The target was polyhydroxyalkanoic acid synthase from Ignavibacteriota, possibly a single domain of it.

Target sequence: MSRIKKQFQTKYKADELKNWVSAELLPNPMLSQAINQAAWNGYDLFLDTKIGKGNIIIRDYLVDIDFELNFIGSMASKTIEDTLDQEFKKLESKK

Starting nanobody, numbered sequentially along the chain: QVQLQESGGGLVQSGGSLRLSCAASRNNFRYYVMGWYRQAPGNQRELVASIRGSGTTYYVDSVKGRFTISRDIAENTVYLQMNSLNPEDTAVYYCKGLFARGDVINAYWGKGTQVTVSS

Here is the predicted structure of the unmutated complex.
């Protein structure tokens, strides 16, 4: 079993990040195809997916991702991490 | 809660075209993303195309230039125009969407529609 633990520094406040997660991150095709359910509790997002379970924790200028991958997710962990890295690079490149 | 109904599948000759429709039941849910998936016998279900609430589209390489995903926001309907079909496109095509009610987002699947491309 693999685990993805990533922390992304950003230039955006928590409300902006929550909106971006909903509008851009969750709909990303590599991520959304696996989602069964997600649930917000304030700025904390729980995700239940066919590749594992985890949380996205949002604070001002920070997104913390902690995901426990099941067997299928472990086989795709590099692709998942690359997808996350690409999305956060896109976010930070906006003016 | 949200019901997805596919239509438009059928039998078509190689080189032909089909247009699939996926209607979401009317609801007060927020639309995040909808997409088309397909599953051929003996294979796993794979993503074909998706369209976000923003209108941004995605296609897998094997269908780029041949398939077009589009939507009618007012009717909660997503379309897949499939051109230049070949036998390798034969599969059951499924619609999936992520919809939110309050703080909870759920995935919903249609029951599928068969597409068969004869040589």
């Amino acid at each position: 079993m693999s685990r993805i633990k990533k922390q992304f520094q950003t230039k955006y406040k928590a409300d902006e990040l929550k909106n971006w997660v909903s509008a851009e991150l969750l709909p990303n095709p590599m991520l959304s195809q696996a989602i069964n359910q997600a649930a917000w509790n304030g700025y904390d997002l729980f995700l239940d997916t066919k590749i594992g379970k985890g949380n996205i924790i949002i604070r001002d200028y920070l997104v913390d991702i902690d995901f426990e991958l099941n067997f299928i997710g472990s086989m795709a962990s590099k692709t998942i991490e690359d997808t996350l890295d690409q999305e956060f690079k896109k976010l930070e490149s906006k003016k | 809660q949200v019901q997805l109904q596919e239509s438009g599948g059928g039998l078509v000759q190689s080189g032909g075209s089909l247009r699939l429709s996926c209607a979401a039941s009317r609801n007060n849910f927020r639309y995040y993303v909808m997409g088309w998936y397909r599953q051929a016998p003996g294979n796993q279900r794979e993503l074909v195309a998706s369209i976000r609430g923003s209108g941004t589209t995605y296609y897998v390489d094997s269908v780029k230039g041949r398939f077009t995903i589009s939507r009618d926001i007012a009717e909660n309907t997503v379309y897949l125009q499939m051109n230049s079909l070949n036998p390798e496109d034969t599969a059951v095509y499924y619609c999936k969407g992520l919809f939110a009610r309050g703080d909870v987002i759920n995935a919903y699947w249609g029951k599928g529609t068969q597409v068969t491309v004869s040589s």

Every structure and every verdict on binding here came from computation, and none was measured.

The first round changed the binder's Ile105 to Leu, in CDR3, and predicted affinity fell relative to the starting design, which served as the reference. Both residues lay against the target's Ala38, on a strand, and formed a backbone hydrogen bond with it. The binder's Tyr32 even gained a hydrogen bond to target Ser22, so the contacts did not explain the decline. Isoleucine branches at its beta carbon and favors an extended backbone, and leucine may have supported the strand pairing less well.

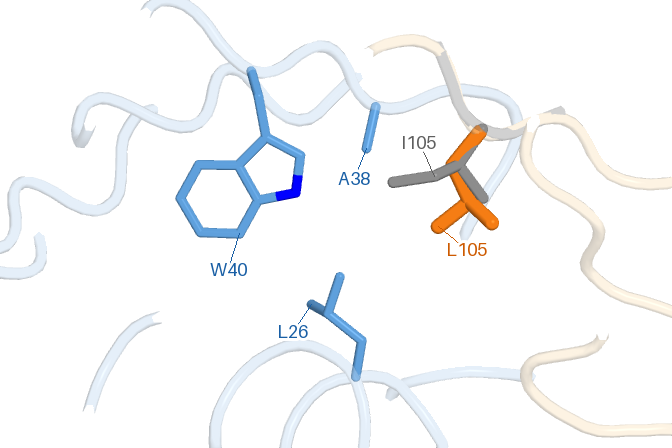
Ile105 to Leu beside the target's Leu26, Ala38 and Trp40, with the old side chain gray, the new one orange and target residues blue. These views use one predicted model apiece and draw its polar contacts as dashes; the text counts only contacts that most of the models share.

Swapping Tyr58 to Pro, in CDR2, also gave poorer predicted binding. Tyrosine had rested against Pro29, in a helix of the target, and the new residue still reached it. An aromatic ring offers a broad face for a proline to stack on, so the swap probably left a poorer contact. Proline may also have strained the binder's backbone.

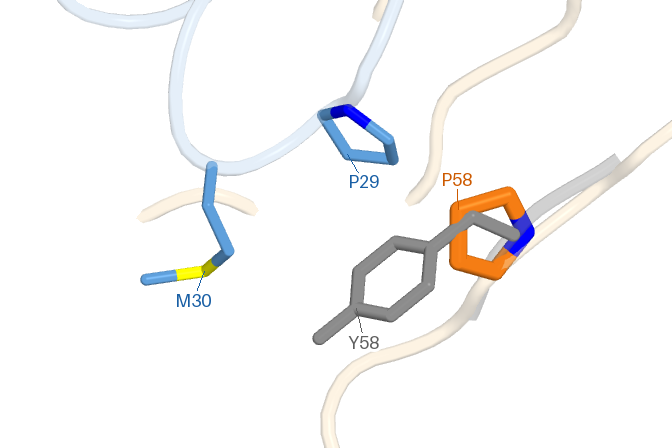
Tyr58 to Pro, with the target's Pro29 and Met30.

Changing Asp103 to Lys, in CDR3, had no clear effect on predicted binding. Aspartate had touched the target's Trp40 and made a main-chain hydrogen bond with it, and lysine did the same. That the charge could be reversed suggested that the position worked mainly through its backbone.

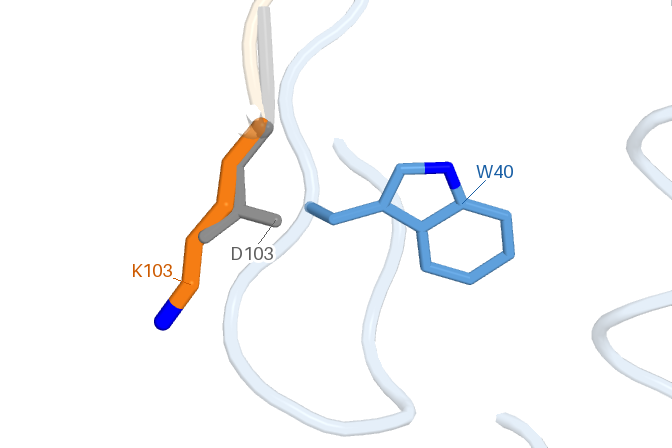
Asp103 to Lys, next to the target's Trp40.

The Asp103 to Thr variant was likewise expected to bind about as well as the reference. Threonine removed the charge and added a beta branch, while keeping both the backbone bond and the contact with target Trp40. Its preference for strands brought no evident benefit here.

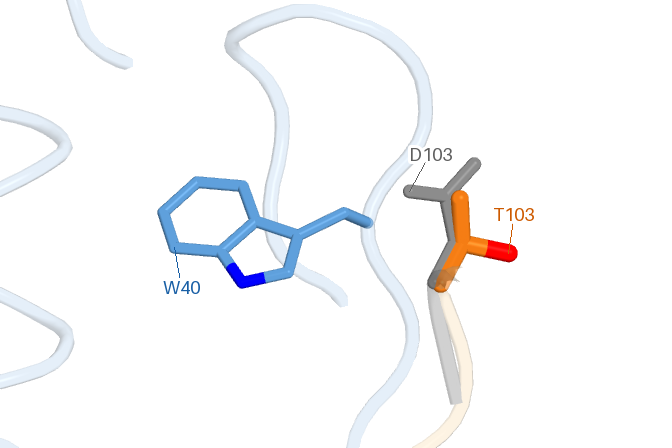
Asp103 to Thr, next to the target's Trp40.

With Asp103 changed to Leu, the design again performed on a par with the reference in the predictions. A hydrophobic side chain might have profited from the ring of target Trp40, but the contacts stayed as they were. Acidic, basic, neutral polar and nonpolar residues had now proved interchangeable, and aspartate was retained.

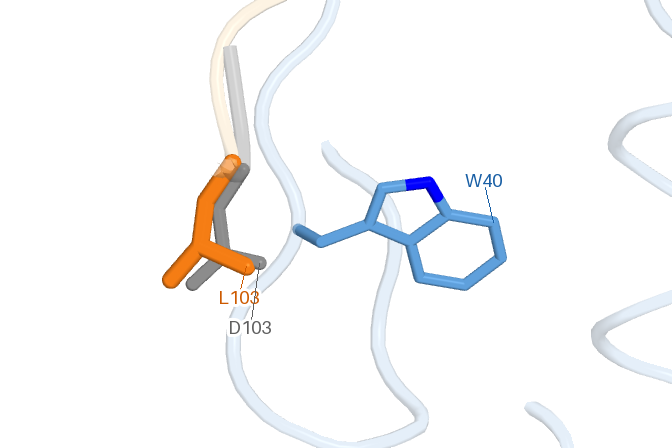
Asp103 to Leu, next to the target's Trp40.

For the Asn106 to Ser variant, in CDR3, computed affinity stayed level. Asparagine had formed a hydrogen bond with Gln37 on the target's strand, and the shorter serine preserved it, so either small polar group seemed adequate. The bond from binder Tyr32 to target Ser22 reappeared without any net advantage, and the swap was not kept.

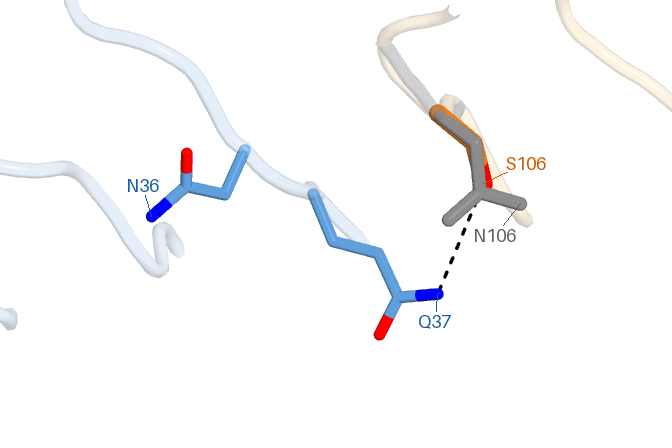
Asn106 to Ser, with the target's Asn36 and Gln37.

Modelling Ile105 to Val suggested unchanged binding. Valine held the backbone bond and the contact with target Ala38, and binder Tyr32 once more bonded to target Ser22. Valine shares isoleucine's beta branch, whereas leucine shares its size. The comparison therefore pointed to branching as the more important property, although the contacts themselves did not distinguish these residues. Isoleucine stayed.

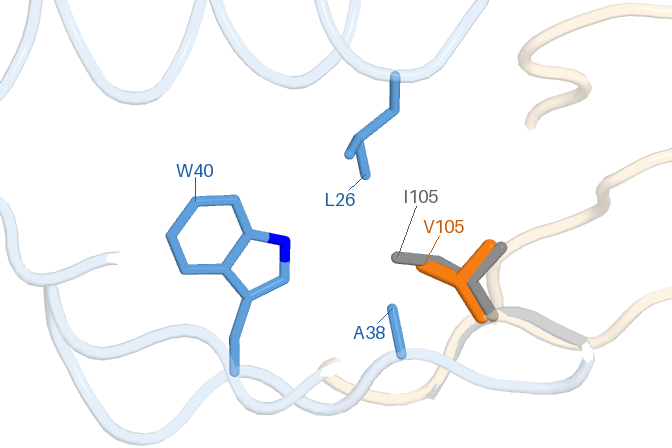
Ile105 to Val, with the target's Leu26, Ala38 and Trp40.

The swap of Leu98 to Thr, in CDR3, was predicted to be strongly unfavorable. Leucine had nestled against the target's Ser32 and Ile35, where a helix gives way to a loop, but threonine made no lasting contact with the target. The binder's Arg52 also lost its hydrogen bond to the backbone of target Glu24. The shorter, more polar side chain probably left a hydrophobic space unfilled and loosened the neighboring interface.

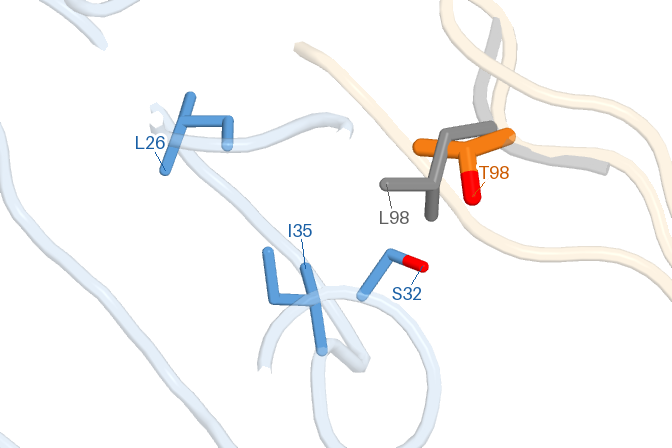
Leu98 to Thr, with the target's Leu26, Ser32 and Ile35.

The Arg52 to Phe variant, in CDR2, was expected to bind far worse than the reference. Arginine had formed a salt bridge with the target's Glu24, bonded to its backbone and lain against Pro27. Phenylalanine did none of this and met target Pro29 instead. In the binder, Val33 also lost touch with target Pro27, and Leu47 with target Pro29. These wider losses suggested that the rigid, bulky ring had disturbed the fit around both prolines.

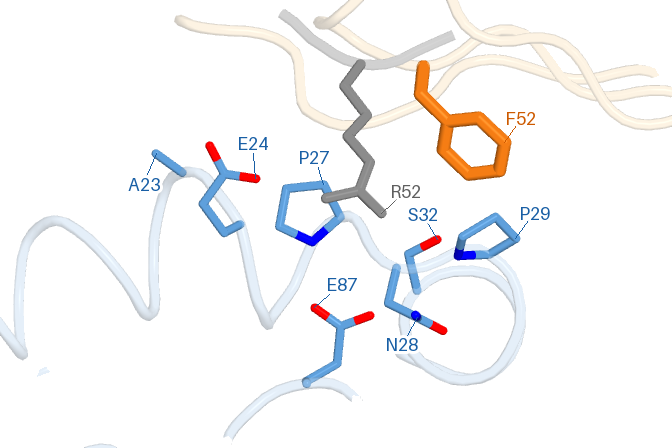
Arg52 to Phe, with target residues including Glu24, Pro27 and Pro29.

With Gly53 changed to Ala, also in CDR2, the design outperformed the reference in the predictions. Neither residue had a persistent contact with the target, so the contacts offered no explanation. Alanine allows fewer backbone conformations than glycine and may have steadied the loop that carried Arg52. This variant became the reference.

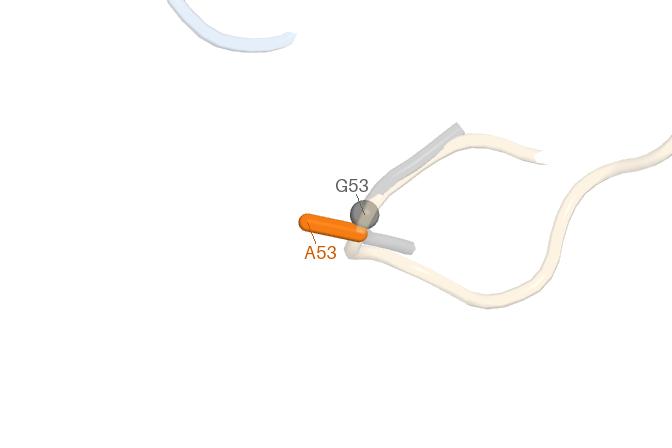
Gly53 to Ala, with no target residue near enough to be drawn.

For Tyr31 to Gly, in CDR1, predicted affinity stayed level with the new reference. The tyrosine had not engaged the target, and neither did glycine, which probably explained why a whole ring could be spared. Elsewhere, the binder's Lys96 lost its hydrogen bond to the backbone of target Ile35 at no apparent cost. The swap was not carried forward.

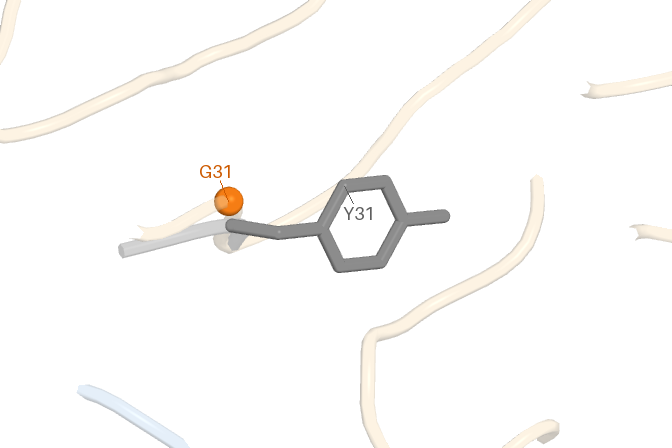
Tyr31 to Gly, with no target residue close enough to show.

Modelling the binder's Phe29 to Ser, also in CDR1, suggested better binding. The position made no sustained contact with the target before or after, leaving the gain unexplained by the interface. Replacing a large hydrophobic ring with a small polar group may have let the loop settle differently. Ser29 joined Ala53 in the reference.

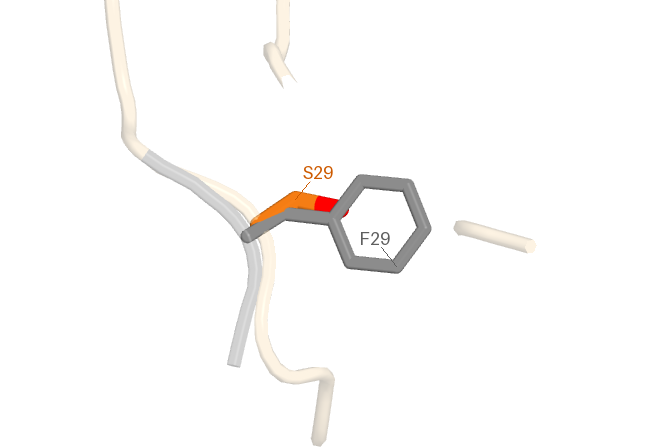
Phe29 to Ser in the binder, with no target residue within drawing range.

The next round changed Tyr32 to Leu, in CDR1, and the predicted effect was favorable. In the reference, tyrosine had lain against the target's Ser22 and Leu26 and formed a hydrogen bond with Ser22. Leucine only grazed those residues and target Pro27, while the binder's Val104 eased away from target Gln37. The improvement thus came with lighter contact, which left its cause uncertain. A smaller nonpolar side chain may have been easier to accommodate beside the target's Leu26. Leu32 was added to the reference.

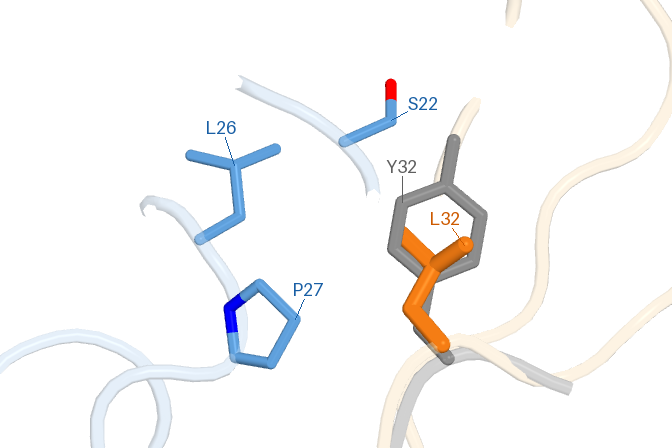
Tyr32 to Leu, with the target's Ser22, Leu26 and Pro27.

The Tyr58 to Asn variant was expected to bind worse than this updated reference. Asparagine still touched target Pro29. Binder Val104 regained its contact with target Gln37, while binder Lys96 lost its bond to the backbone of target Ile35. A similar loss at Lys96 had been tolerated earlier, so the missing aromatic ring was the likelier cause, in keeping with the result for proline at position 58.

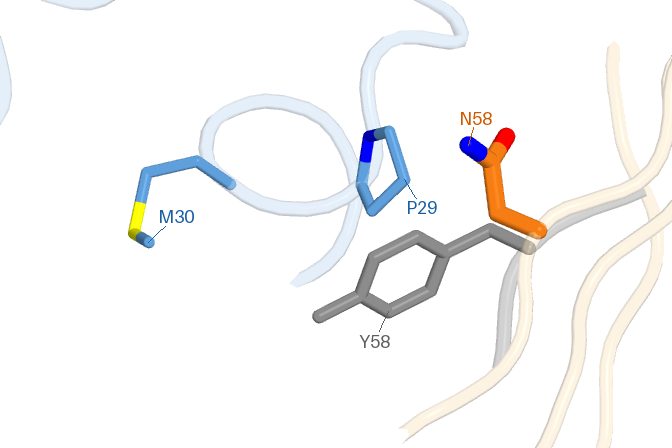
Tyr58 to Asn, with the target's Pro29 and Met30.

With Val104 changed to Ile, in CDR3, the design was computed to perform on a par with the reference. Valine had only brushed the target's Gln37 and Ala38, whereas the longer isoleucine settled against Ala39. Side chains along a strand point in alternating directions, and this one, opposite to Ile105, seemed to gain little from extra reach. Valine was retained.

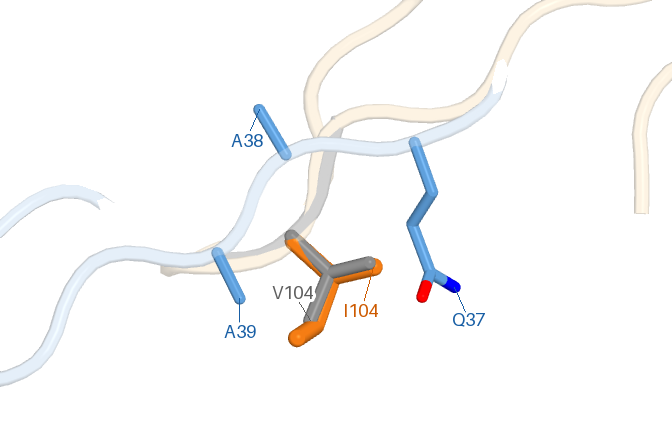
Val104 to Ile, with the target's Gln37, Ala38 and Ala39.

For the Arg52 to Ser variant, predicted affinity stayed level. Serine gave up both the salt bridge and the hydrogen bond with target Glu24, but kept the contact with Pro27, and no neighboring contacts were lost. The charged pair was therefore dispensable in this design, perhaps because water competes well for such groups. Phenylalanine's large penalty more likely arose from its bulk and shape, although it had been tested before the swaps at binder positions 29, 32 and 53. Arginine stayed.

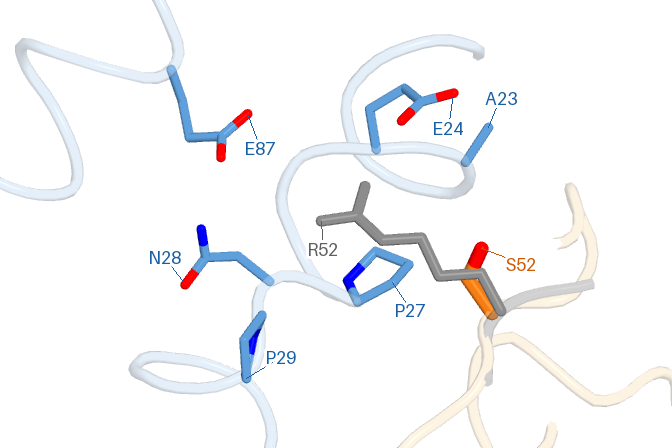
Arg52 to Ser, with target residues including Glu24, Pro27 and Pro29.

Modelling Tyr58 to Phe suggested unchanged binding, and the reference stood. Phenylalanine lay against target Pro29 as tyrosine had. Losing the hydroxyl alone had no clear cost, whereas losing the ring to proline or asparagine had lowered the prediction. The aromatic surface thus appeared to be the useful part of this residue.

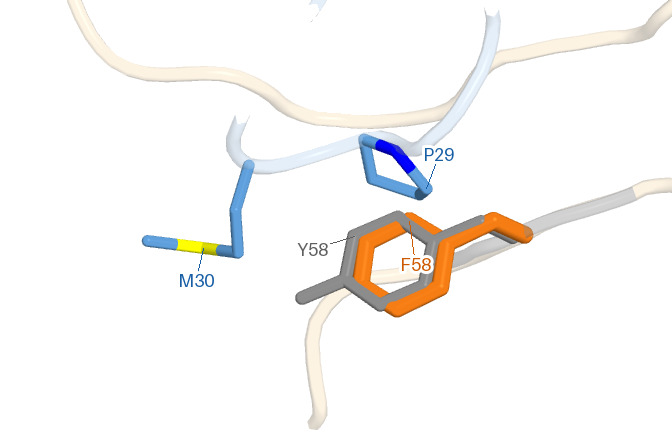
Tyr58 to Phe, with the target's Pro29 and Met30.

The best design overall combined Gly53 to Ala, Phe29 to Ser and Tyr32 to Leu. It was predicted to bind far better than the starting nanobody, and its interface was modelled with confidence.

Final sequence: QVQLQESGGGLVQSGGSLRLSCAASRNNSRYLVMGWYRQAPGNQRELVASIRASGTTYYVDSVKGRFTISRDIAENTVYLQMNSLNPEDTAVYYCKGLFARGDVINAYWGKGTQVTVSS

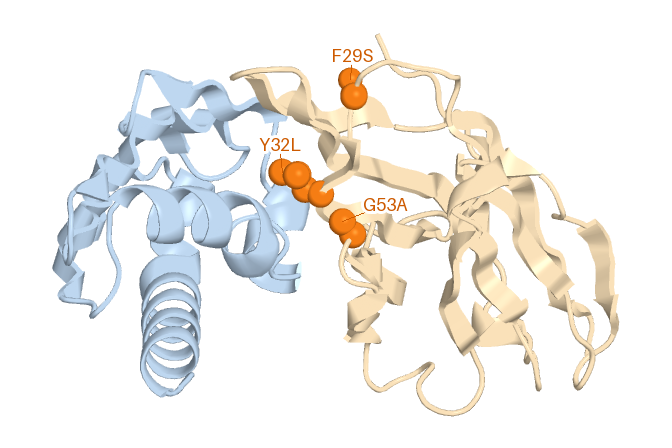
The whole final complex, with the target pale blue, the binder pale orange and the side chains that differ from the start shown as orange spheres.

The predictions favored a binder whose CDR3 paired with the target's strand, through backbone hydrogen bonds from binder positions 103, 105 and 107 to target Trp40, Ala38 and Asn36. Position 103 accepted varied side chains, and 104 took valine or isoleucine. Position 105 preferred beta-branched isoleucine or valine to leucine, while either asparagine or serine at 106 could bond with target Gln37.

Beside the strand, the predictions favored hydrophobic Leu98 against the target's Ser32 and Ile35, and an aromatic ring at binder position 58 against target Pro29. Position 52 accepted arginine or serine, both of which kept contact with target Pro27. The rest of the interface came from binder residues that were never varied: Val33 on target Pro27, Leu47 on target Pro29, Tyr37 on target Gln33, and Lys96 bonding to the target backbone at Ser32, Gln33 and Ile35.

The swaps most clearly to avoid were threonine at binder position 98 and phenylalanine at 52, along with proline or asparagine at 58 and leucine at 105. The predicted gains all came at the margins of the interface or beyond it, from Ala53 in CDR2 and the smaller Ser29 and Leu32 in CDR1, which probably helped the binder's loops present the contacts it already had.